How does a small antibody domain grip a surface that is greasy in one patch and polar in the next? This site sets alanines and tryptophans beside tyrosine hydroxyls, exposed strand backbone and a few charged groups. A binder has to fill the greasy parts without leaving the polar groups unpartnered.

The target is a bacterial DUF6841 domain-containing protein, and the binder is a nanobody. All structures and outcomes here are computed, not measured, so experiments might tell a different story, and whether any of these designs really binds is unknown. Residues are numbered sequentially along each chain.

Target sequence: MTTEAELAAWVREYSDHFGFSYHAKDPTMMRPYCHVPALGIGGGQVNLISTVEQSDARWAAAHAGLPDDYDHSVLHTVDVTFTSPTAAYVTVNCGRYNKAGEEYVNFDASYVVAQVEEGWRITAWIGHR

Starting nanobody: QVQLQESGGGLVQPGGSLRLSCAASGSISDINIMGWYRQTPGNQRELVATINSGGSTNYADSLKGRFTISRENAENTVYLQMNSLKPEDTAIYYCKYIAIYGDFFLSDYWGQGTQVTVSS

Predicted complex (target, then binder):
Amino acid sequence: MTTEAELAAWVREYSDHFGFSYHAKDPTMMRPYCHVPALGIGGGQVNLISTVEQSDARWAAAHAGLPDDYDHSVLHTVDVTFTSPTAAYVTVNCGRYNKAGEEYVNFDASYVVAQVEEGWRITAWIGHR
Amino acid sequence: QVQLQESGGGLVQPGGSLRLSCAASGSISDINIMGWYRQTPGNQRELVATINSGGSTNYADSLKGRFTISRENAENTVYLQMNSLKPEDTAIYYCKYIAIYGDFFLSDYWGQGTQVTVSS
């Protein structure tokens, strides 16, 4: 059974991999963290991600939205609420840092995560705006 | 919601120039990507150019040097300067706005399109 501390560590690994995938110019590095199908929810929209290709394209767009001097992200807090032994709601506060070491953006996000046969996967991304 | 209004299309002779503009209004996100795509009959929309809210640009390789994308953040407007136009540039040009919220959530918005026709 996964503990809160173990799942929080996995979510921090996911956040680190976003940075790694950007610097490697390889959005497919995010695949081990992402379920297909999945939902993106926020801004009054519900977006279905129904193929691996759509998922890769969304990570590529997320990379394209970063400033040229983006360096890494830090999850300042990770709050885990299990709804069952294999499903959880996770809320994070994230800071993004540039190469000068400055936090240039801070945001909250929530995820619905599930443990499937291959391990934990994010099934929904929920924006707080 | 984001609404997009394109303008600046029309008929032009080969070698001529046009400047397209696209104004975004509504619930504008602080972080976004704006850009232009084009479509000919029977084909999928293809990338022309994008520019993020920080000013970083990306161009389709075949169009770099002839087309220049720019933006005015105070008015949430993106421009496409098209020079040395050729008949093969004839297409419907669509503005695209990608609102970015948090780490992965993205909302795509498209304009109605503006026709560019290059003919002698």

What does the starting design, our first current lead, bring to the site? Most of its contacts come from CDR3. There, D103 hydrogen-bonds to the target's Y14 and Y111, F104 lies among I49, R58, W59 and W125, F105 covers the strand residues G40, I41, G42 and Q45, and L106 sits against R58 and A61. CDR1 adds I33 against A64 and G65. CDR2 adds N52 and S56, which hydrogen-bond near the end of a target helix.

## D103T

What if D103, in the middle of CDR3, becomes threonine? The modelled interaction gets weaker, and the current lead stays as it is. In the lead, D103 hydrogen-bonds to the target's Y14 and Y111 and rests against F107 and Y111. The model finds no reliable placement for T103, so its new contacts can't be read. Threonine keeps a hydroxyl but has no charge, and perhaps that is a poor substitute for a carboxylate between two tyrosines.

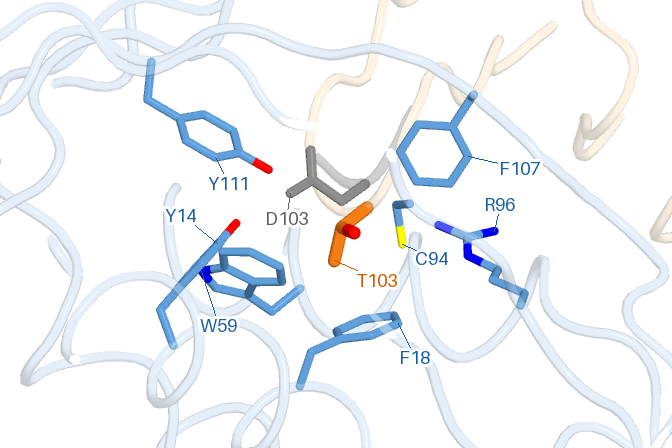
D103T in close-up, with the old side chain gray, the new one orange and target residues including Y14, F107 and Y111 blue. Only one of the repeated predictions is pictured each time, with dashes for its possible hydrogen bonds; only those that persist from model to model count as bonds in the text.

## N52Q and D103W

Now take two changes at once: N52Q in CDR2 and D103W in CDR3. What do they do together? This mutant also comes out with a weaker modelled interaction, and the lead is kept. The N52 side chain hydrogen-bonds to the backbone of the target's A64 and L66, while D103 serves the two tyrosines. Neither new side chain is placed with any certainty. Tryptophan is bulky and uncharged, so it probably can't do the aspartate's job, but the pair doesn't show how much of the loss belongs to glutamine.

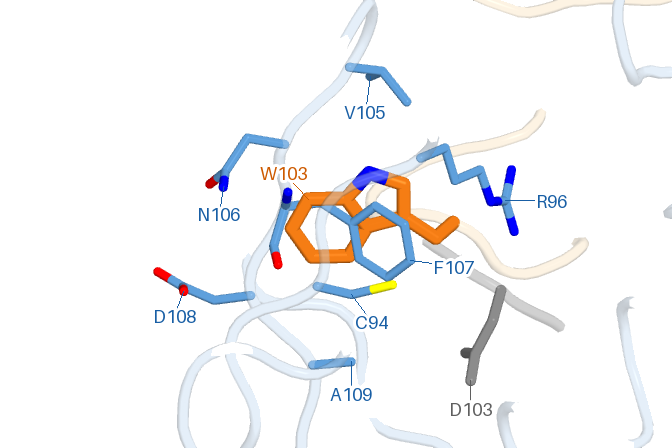
D103W, laid onto the earlier design's pose, near the target's R96, F107 and A109.

## S56A

How much rests on the hydroxyl of S56, in CDR2? With S56A, the modelled interaction stays about the same, so the lead doesn't change. S56 hydrogen-bonds to D68, in a loop of the target, and A56 has only slight contact with that residue. An exposed hydrogen bond often earns little, because water can replace it, and that may be the case here.

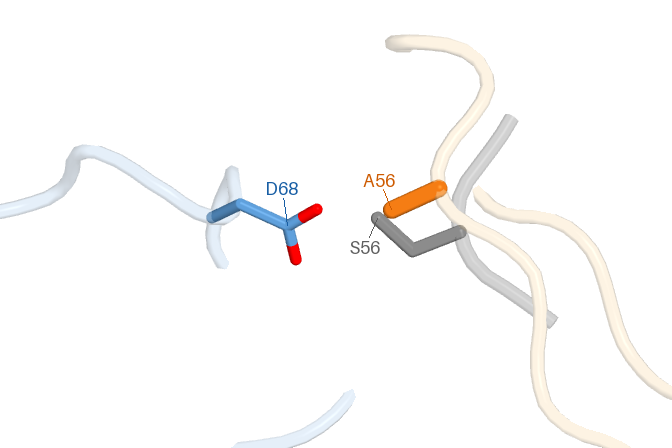
S56A beside the target's D68.

## Y101W

What if one large aromatic replaces another, with Y101W in CDR3? Again there is little to separate the two: the modelled interaction is about as strong as before, and Y101 stays in the lead. The tyrosine lies against the target's G43. The tryptophan does too, and also reaches R129. That extra contact brings no clear gain, and the contacts don't say why. Both side chains offer a broad, flat face, which may be what matters here.

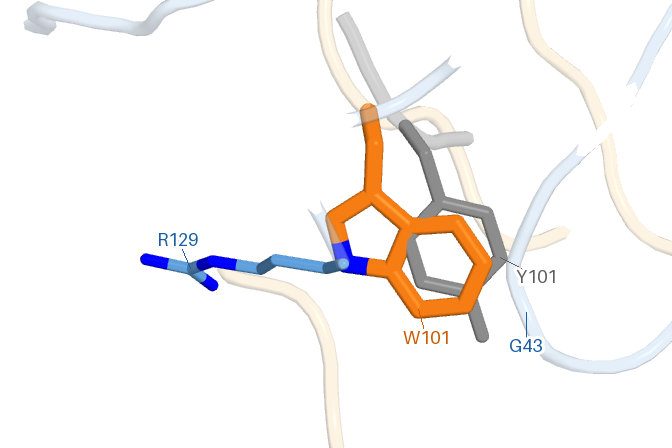
Y101W beside the target's G43 and R129.

## L106G

Can position 106, late in CDR3, do without a side chain? With L106G the modelled interaction gets weaker, and the lead keeps its leucine. L106 does two things: its backbone hydrogen-bonds to the target's N47 and R58, and its side chain packs against R58 and A61. Where G106 settles is uncertain. Glycine still has a backbone to offer, so the likelier loss is the greasy side chain.

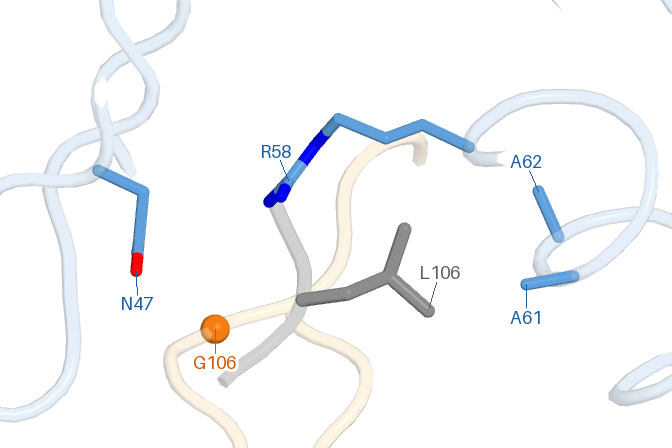
L106G near the target's N47, R58, A61 and A62.

## D103V

Back at D103, would a purely greasy side chain suit the aromatic surroundings better? With D103V, the modelled interaction is weaker than the lead's, so the aspartate stays. Valine could in principle rest against F107 and Y111, but it can't hydrogen-bond to Y14 or Y111 through its side chain. The model gives it no dependable position. The tyrosine hydroxyls probably need a polar partner.

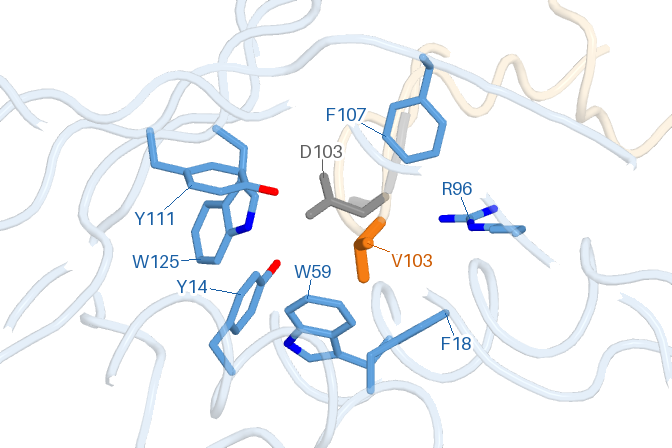
D103V among target residues including Y14, F107, Y111 and W125.

## S107N

What does a longer, amide-bearing side chain do at S107, near the end of CDR3? With S107N the modelled interaction gets stronger, and N107 joins the current lead. The serine only grazes the target's G42, Q45 and N47. The asparagine side chain hydrogen-bonds to the backbone of G42 and to N47, and it packs against Q45. The likely reason is reach: a longer polar group meets a polar stretch of strand.

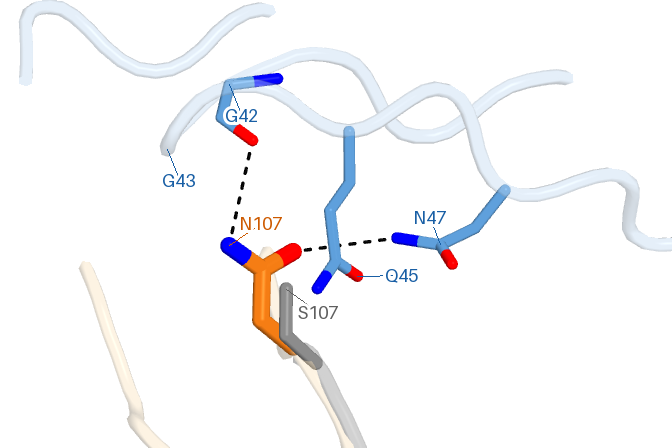
S107N beside the target's G42, G43, Q45 and N47.

## N52S and G102L

Two more changes arrive together: N52S in CDR2 and G102L in CDR3. How does the pair fare? The modelled interaction becomes much weaker, and neither change is kept. In the lead, the N52 side chain holds the backbone of A64 and L66, and the backbone of G102 hydrogen-bonds to the target's R96. Neither new residue is placed confidently. Serine may be too short to reach, and leucine may be too big for a spot held by glycine, but this mutant can't divide the blame.

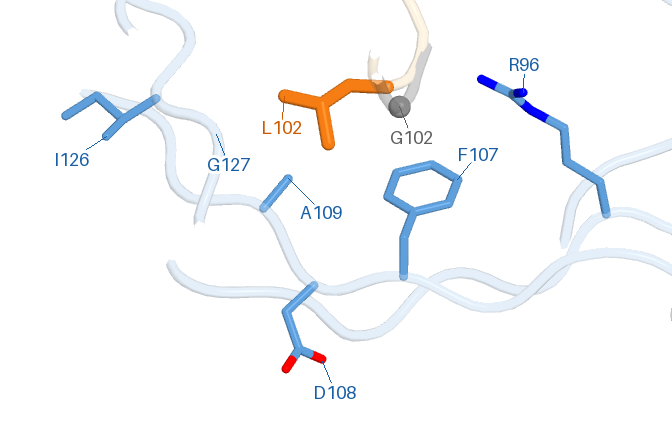
G102L near target residues including R96, F107 and G127.

## D103T on the newer lead

Does D103T behave differently now that N107 is in place? It doesn't: the modelled interaction is weaker once more, and D103 remains. The aspartate still hydrogen-bonds to Y14 and Y111, and it now packs against Y14 and F107. T103 again has no trustworthy position. The same explanation serves as before, that an uncharged hydroxyl is probably a poor stand-in for a carboxylate.

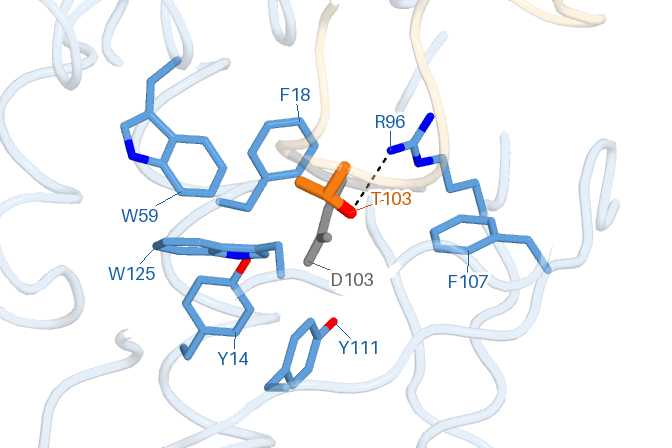
D103T on the lead that carries N107, with target residues including Y14, F107, Y111 and W125.

## I98L and F104W

What if the aromatic at position 104 grows, with F104W, while I98L is made at the start of CDR3? The modelled interaction gets weaker, and the lead keeps both original residues. Position 98 has only slight contact with the target's A61 before and after. W104 touches the same four residues as F104: I49, R58, W59 and W125. The one listed loss is elsewhere, where Y101 no longer packs against R129. Tryptophan's extra bulk may disturb the loop, though the contacts don't settle it.

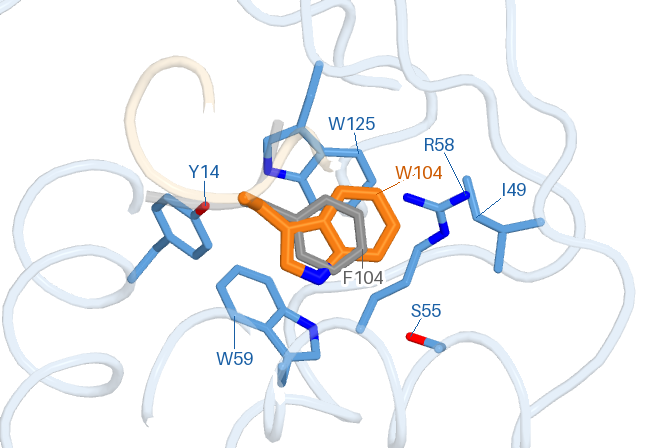
F104W among target residues including I49, R58, W59 and W125.

## F105G

F105 covers several strand residues of the target. What happens when it is cut back to glycine, F105G? The modelled interaction gets stronger, and G105 enters the lead. That may surprise you, since the phenylalanine packs against G40, I41 and G42, and the glycine makes only faint contact with I41 and R58. The neighbors make up for it: Y101 now packs on G42, the backbone of F104 hydrogen-bonds to R58, and L106 packs on A61. Removing a bulky side chain may let the rest of the loop settle closer.

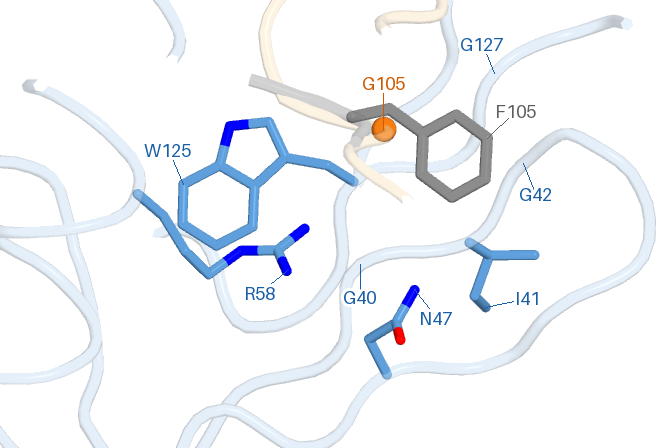
F105G near target residues including G40, I41, G42 and R58.

## D103F and F104D

Suppose the acid and the aromatic trade places, with D103F and F104D. Does the order matter? The modelled interaction gets much weaker, and the lead is unchanged. The lead has D103 at the tyrosines and F104 among I49, R58, W59 and W125. With the two swapped, the model can't place either residue reliably. The likely trouble is mismatched polarity, with a greasy ring facing the hydroxyls and a charge facing the tryptophans, though the two effects can't be separated.

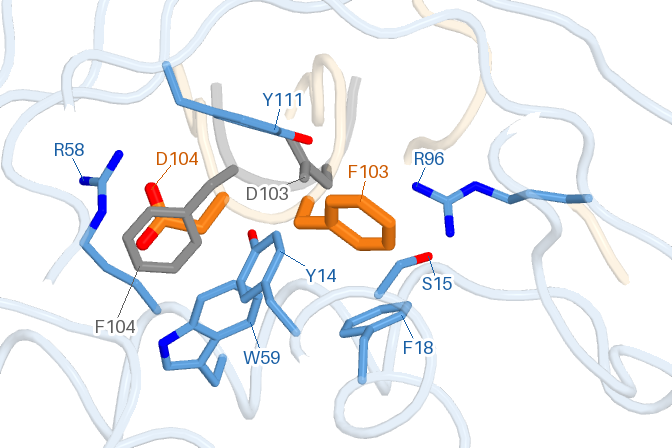
D103F and F104D near target residues including Y14, R58, W59 and Y111.

## F104I and L106I

What do two isoleucines do in CDR3, with F104I and L106I made together? They give a stronger modelled interaction, and both enter the lead. I104 keeps R58, W59 and W125 but loses I49. I106 keeps its backbone hydrogen bonds to N47 and R58 and its packing on R58, but loses A61. Elsewhere, D103 gains packing on W59 and W125, and S56 gains a hydrogen bond to the backbone of D68. A smaller residue at 104 may leave D103 room to meet the tryptophans, but neither isoleucine can be credited alone.

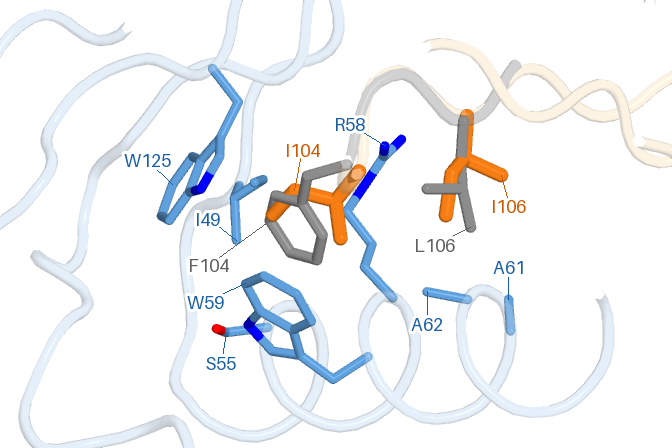
F104I and L106I among target residues including I49, R58, W59, A61 and W125.

## G102F

Is there room for a large ring at G102, in CDR3? With G102F the modelled interaction drops to much weaker, and the glycine stays. G102 comes only lightly near the target's R96, F107 and G127, and F102 has no position the model trusts. Size is the likely problem, since a ring needs space that a glycine never had to claim.

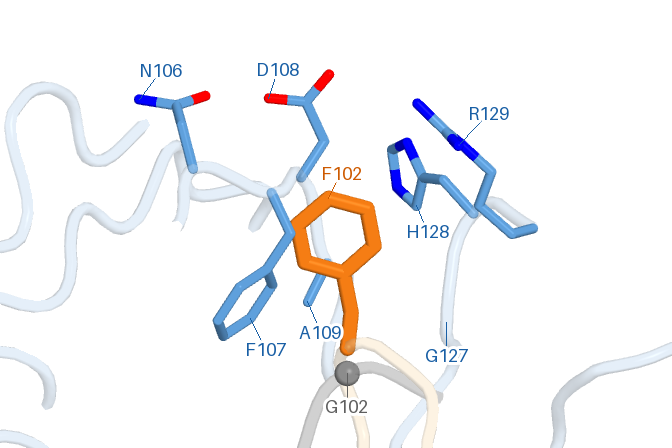
G102F, laid onto the earlier design's pose, near target residues including F107, G127 and R129.

## Y101I and I106S

What if Y101 gives up its ring and I106 its greasy side chain, as Y101I and I106S? The result is a much weaker modelled interaction, and neither change is carried forward. Y101 packs on the target's G42, G43 and R129, while I106 packs on R58 and uses its backbone to hydrogen-bond with N47 and R58. Both replacements are left without a clear placement. Losing a flat aromatic and a greasy contact together probably hurts, but the shares can't be told apart.

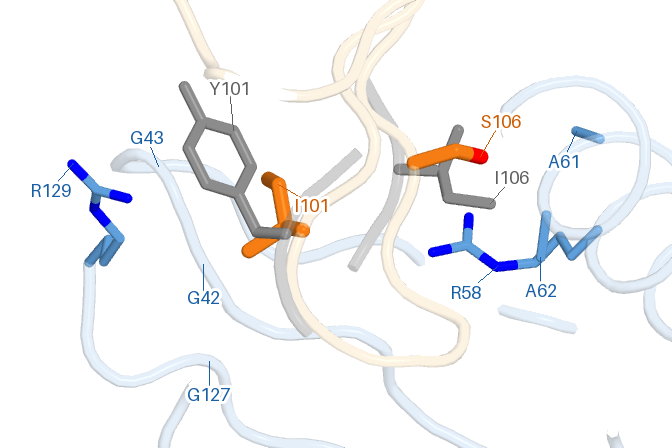
Y101I and I106S near target residues including G42, G43, R58 and R129.

## Y101D

R129 carries a positive charge, so what does an acid do at position 101, with Y101D? The modelled interaction again gets much weaker, and Y101 stays. The model also docks the binder differently: D101 sits against R58, A61 and A62, not G42, G43 and R129. Aspartate is too small to replace the tyrosine's broad face, and that may be why the old arrangement isn't kept.

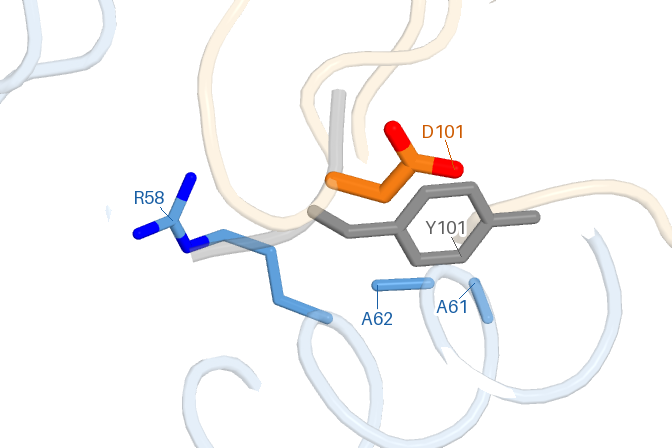
Y101D near the target's R58, A61 and A62, with the old binder laid onto the new pose.

## What this target wants

Which design stands at the end? It is the lead carrying S107N, F105G, F104I and L106I, and its modelled interaction is much stronger than the starting design's.

Final nanobody: QVQLQESGGGLVQPGGSLRLSCAASGSISDINIMGWYRQTPGNQRELVATINSGGSTNYADSLKGRFTISRENAENTVYLQMNSLKPEDTAIYYCKYIAIYGDIGINDYWGQGTQVTVSS

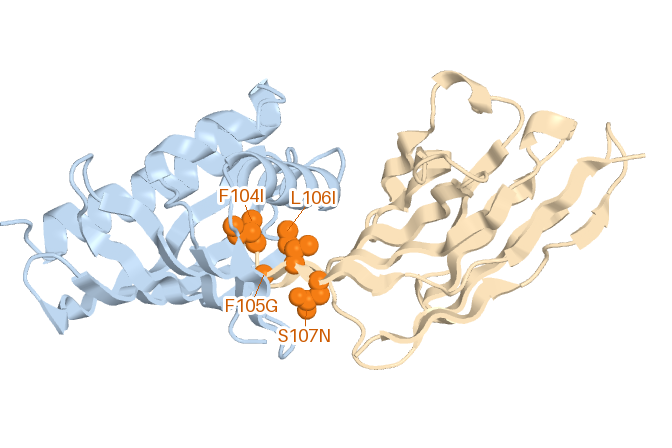
The whole final complex, with the target pale blue, the binder pale orange and the side chains that differ from the start as orange spheres.

So what do the predictions favor? At the center they favor an aspartate at 103, facing Y14 and Y111; threonine and valine both weaken the modelled interaction there. Position 101 wants a broad aromatic over G42, G43 and R129, where tyrosine and tryptophan do about equally well and aspartate does badly.

Positions 104 and 106 want greasy side chains against R58 and the tryptophans W59 and W125. Isoleucine serves at both, though the two were only tried together, and glycine at 106 is a loss. Position 107 favors asparagine, whose amide meets G42 and N47.

Where should a binder stay small? Glycine is preferred at 105, and at 102 a large side chain looks costly. In CDR2, N52 appears worth keeping for its hold on A64 and L66, but it was only ever changed alongside another residue. The hydroxyl of S56 looked dispensable in the starting design.

What is best avoided, then, is bulk at 102, a missing acid at 103, and a small charged residue where 101 needs a ring.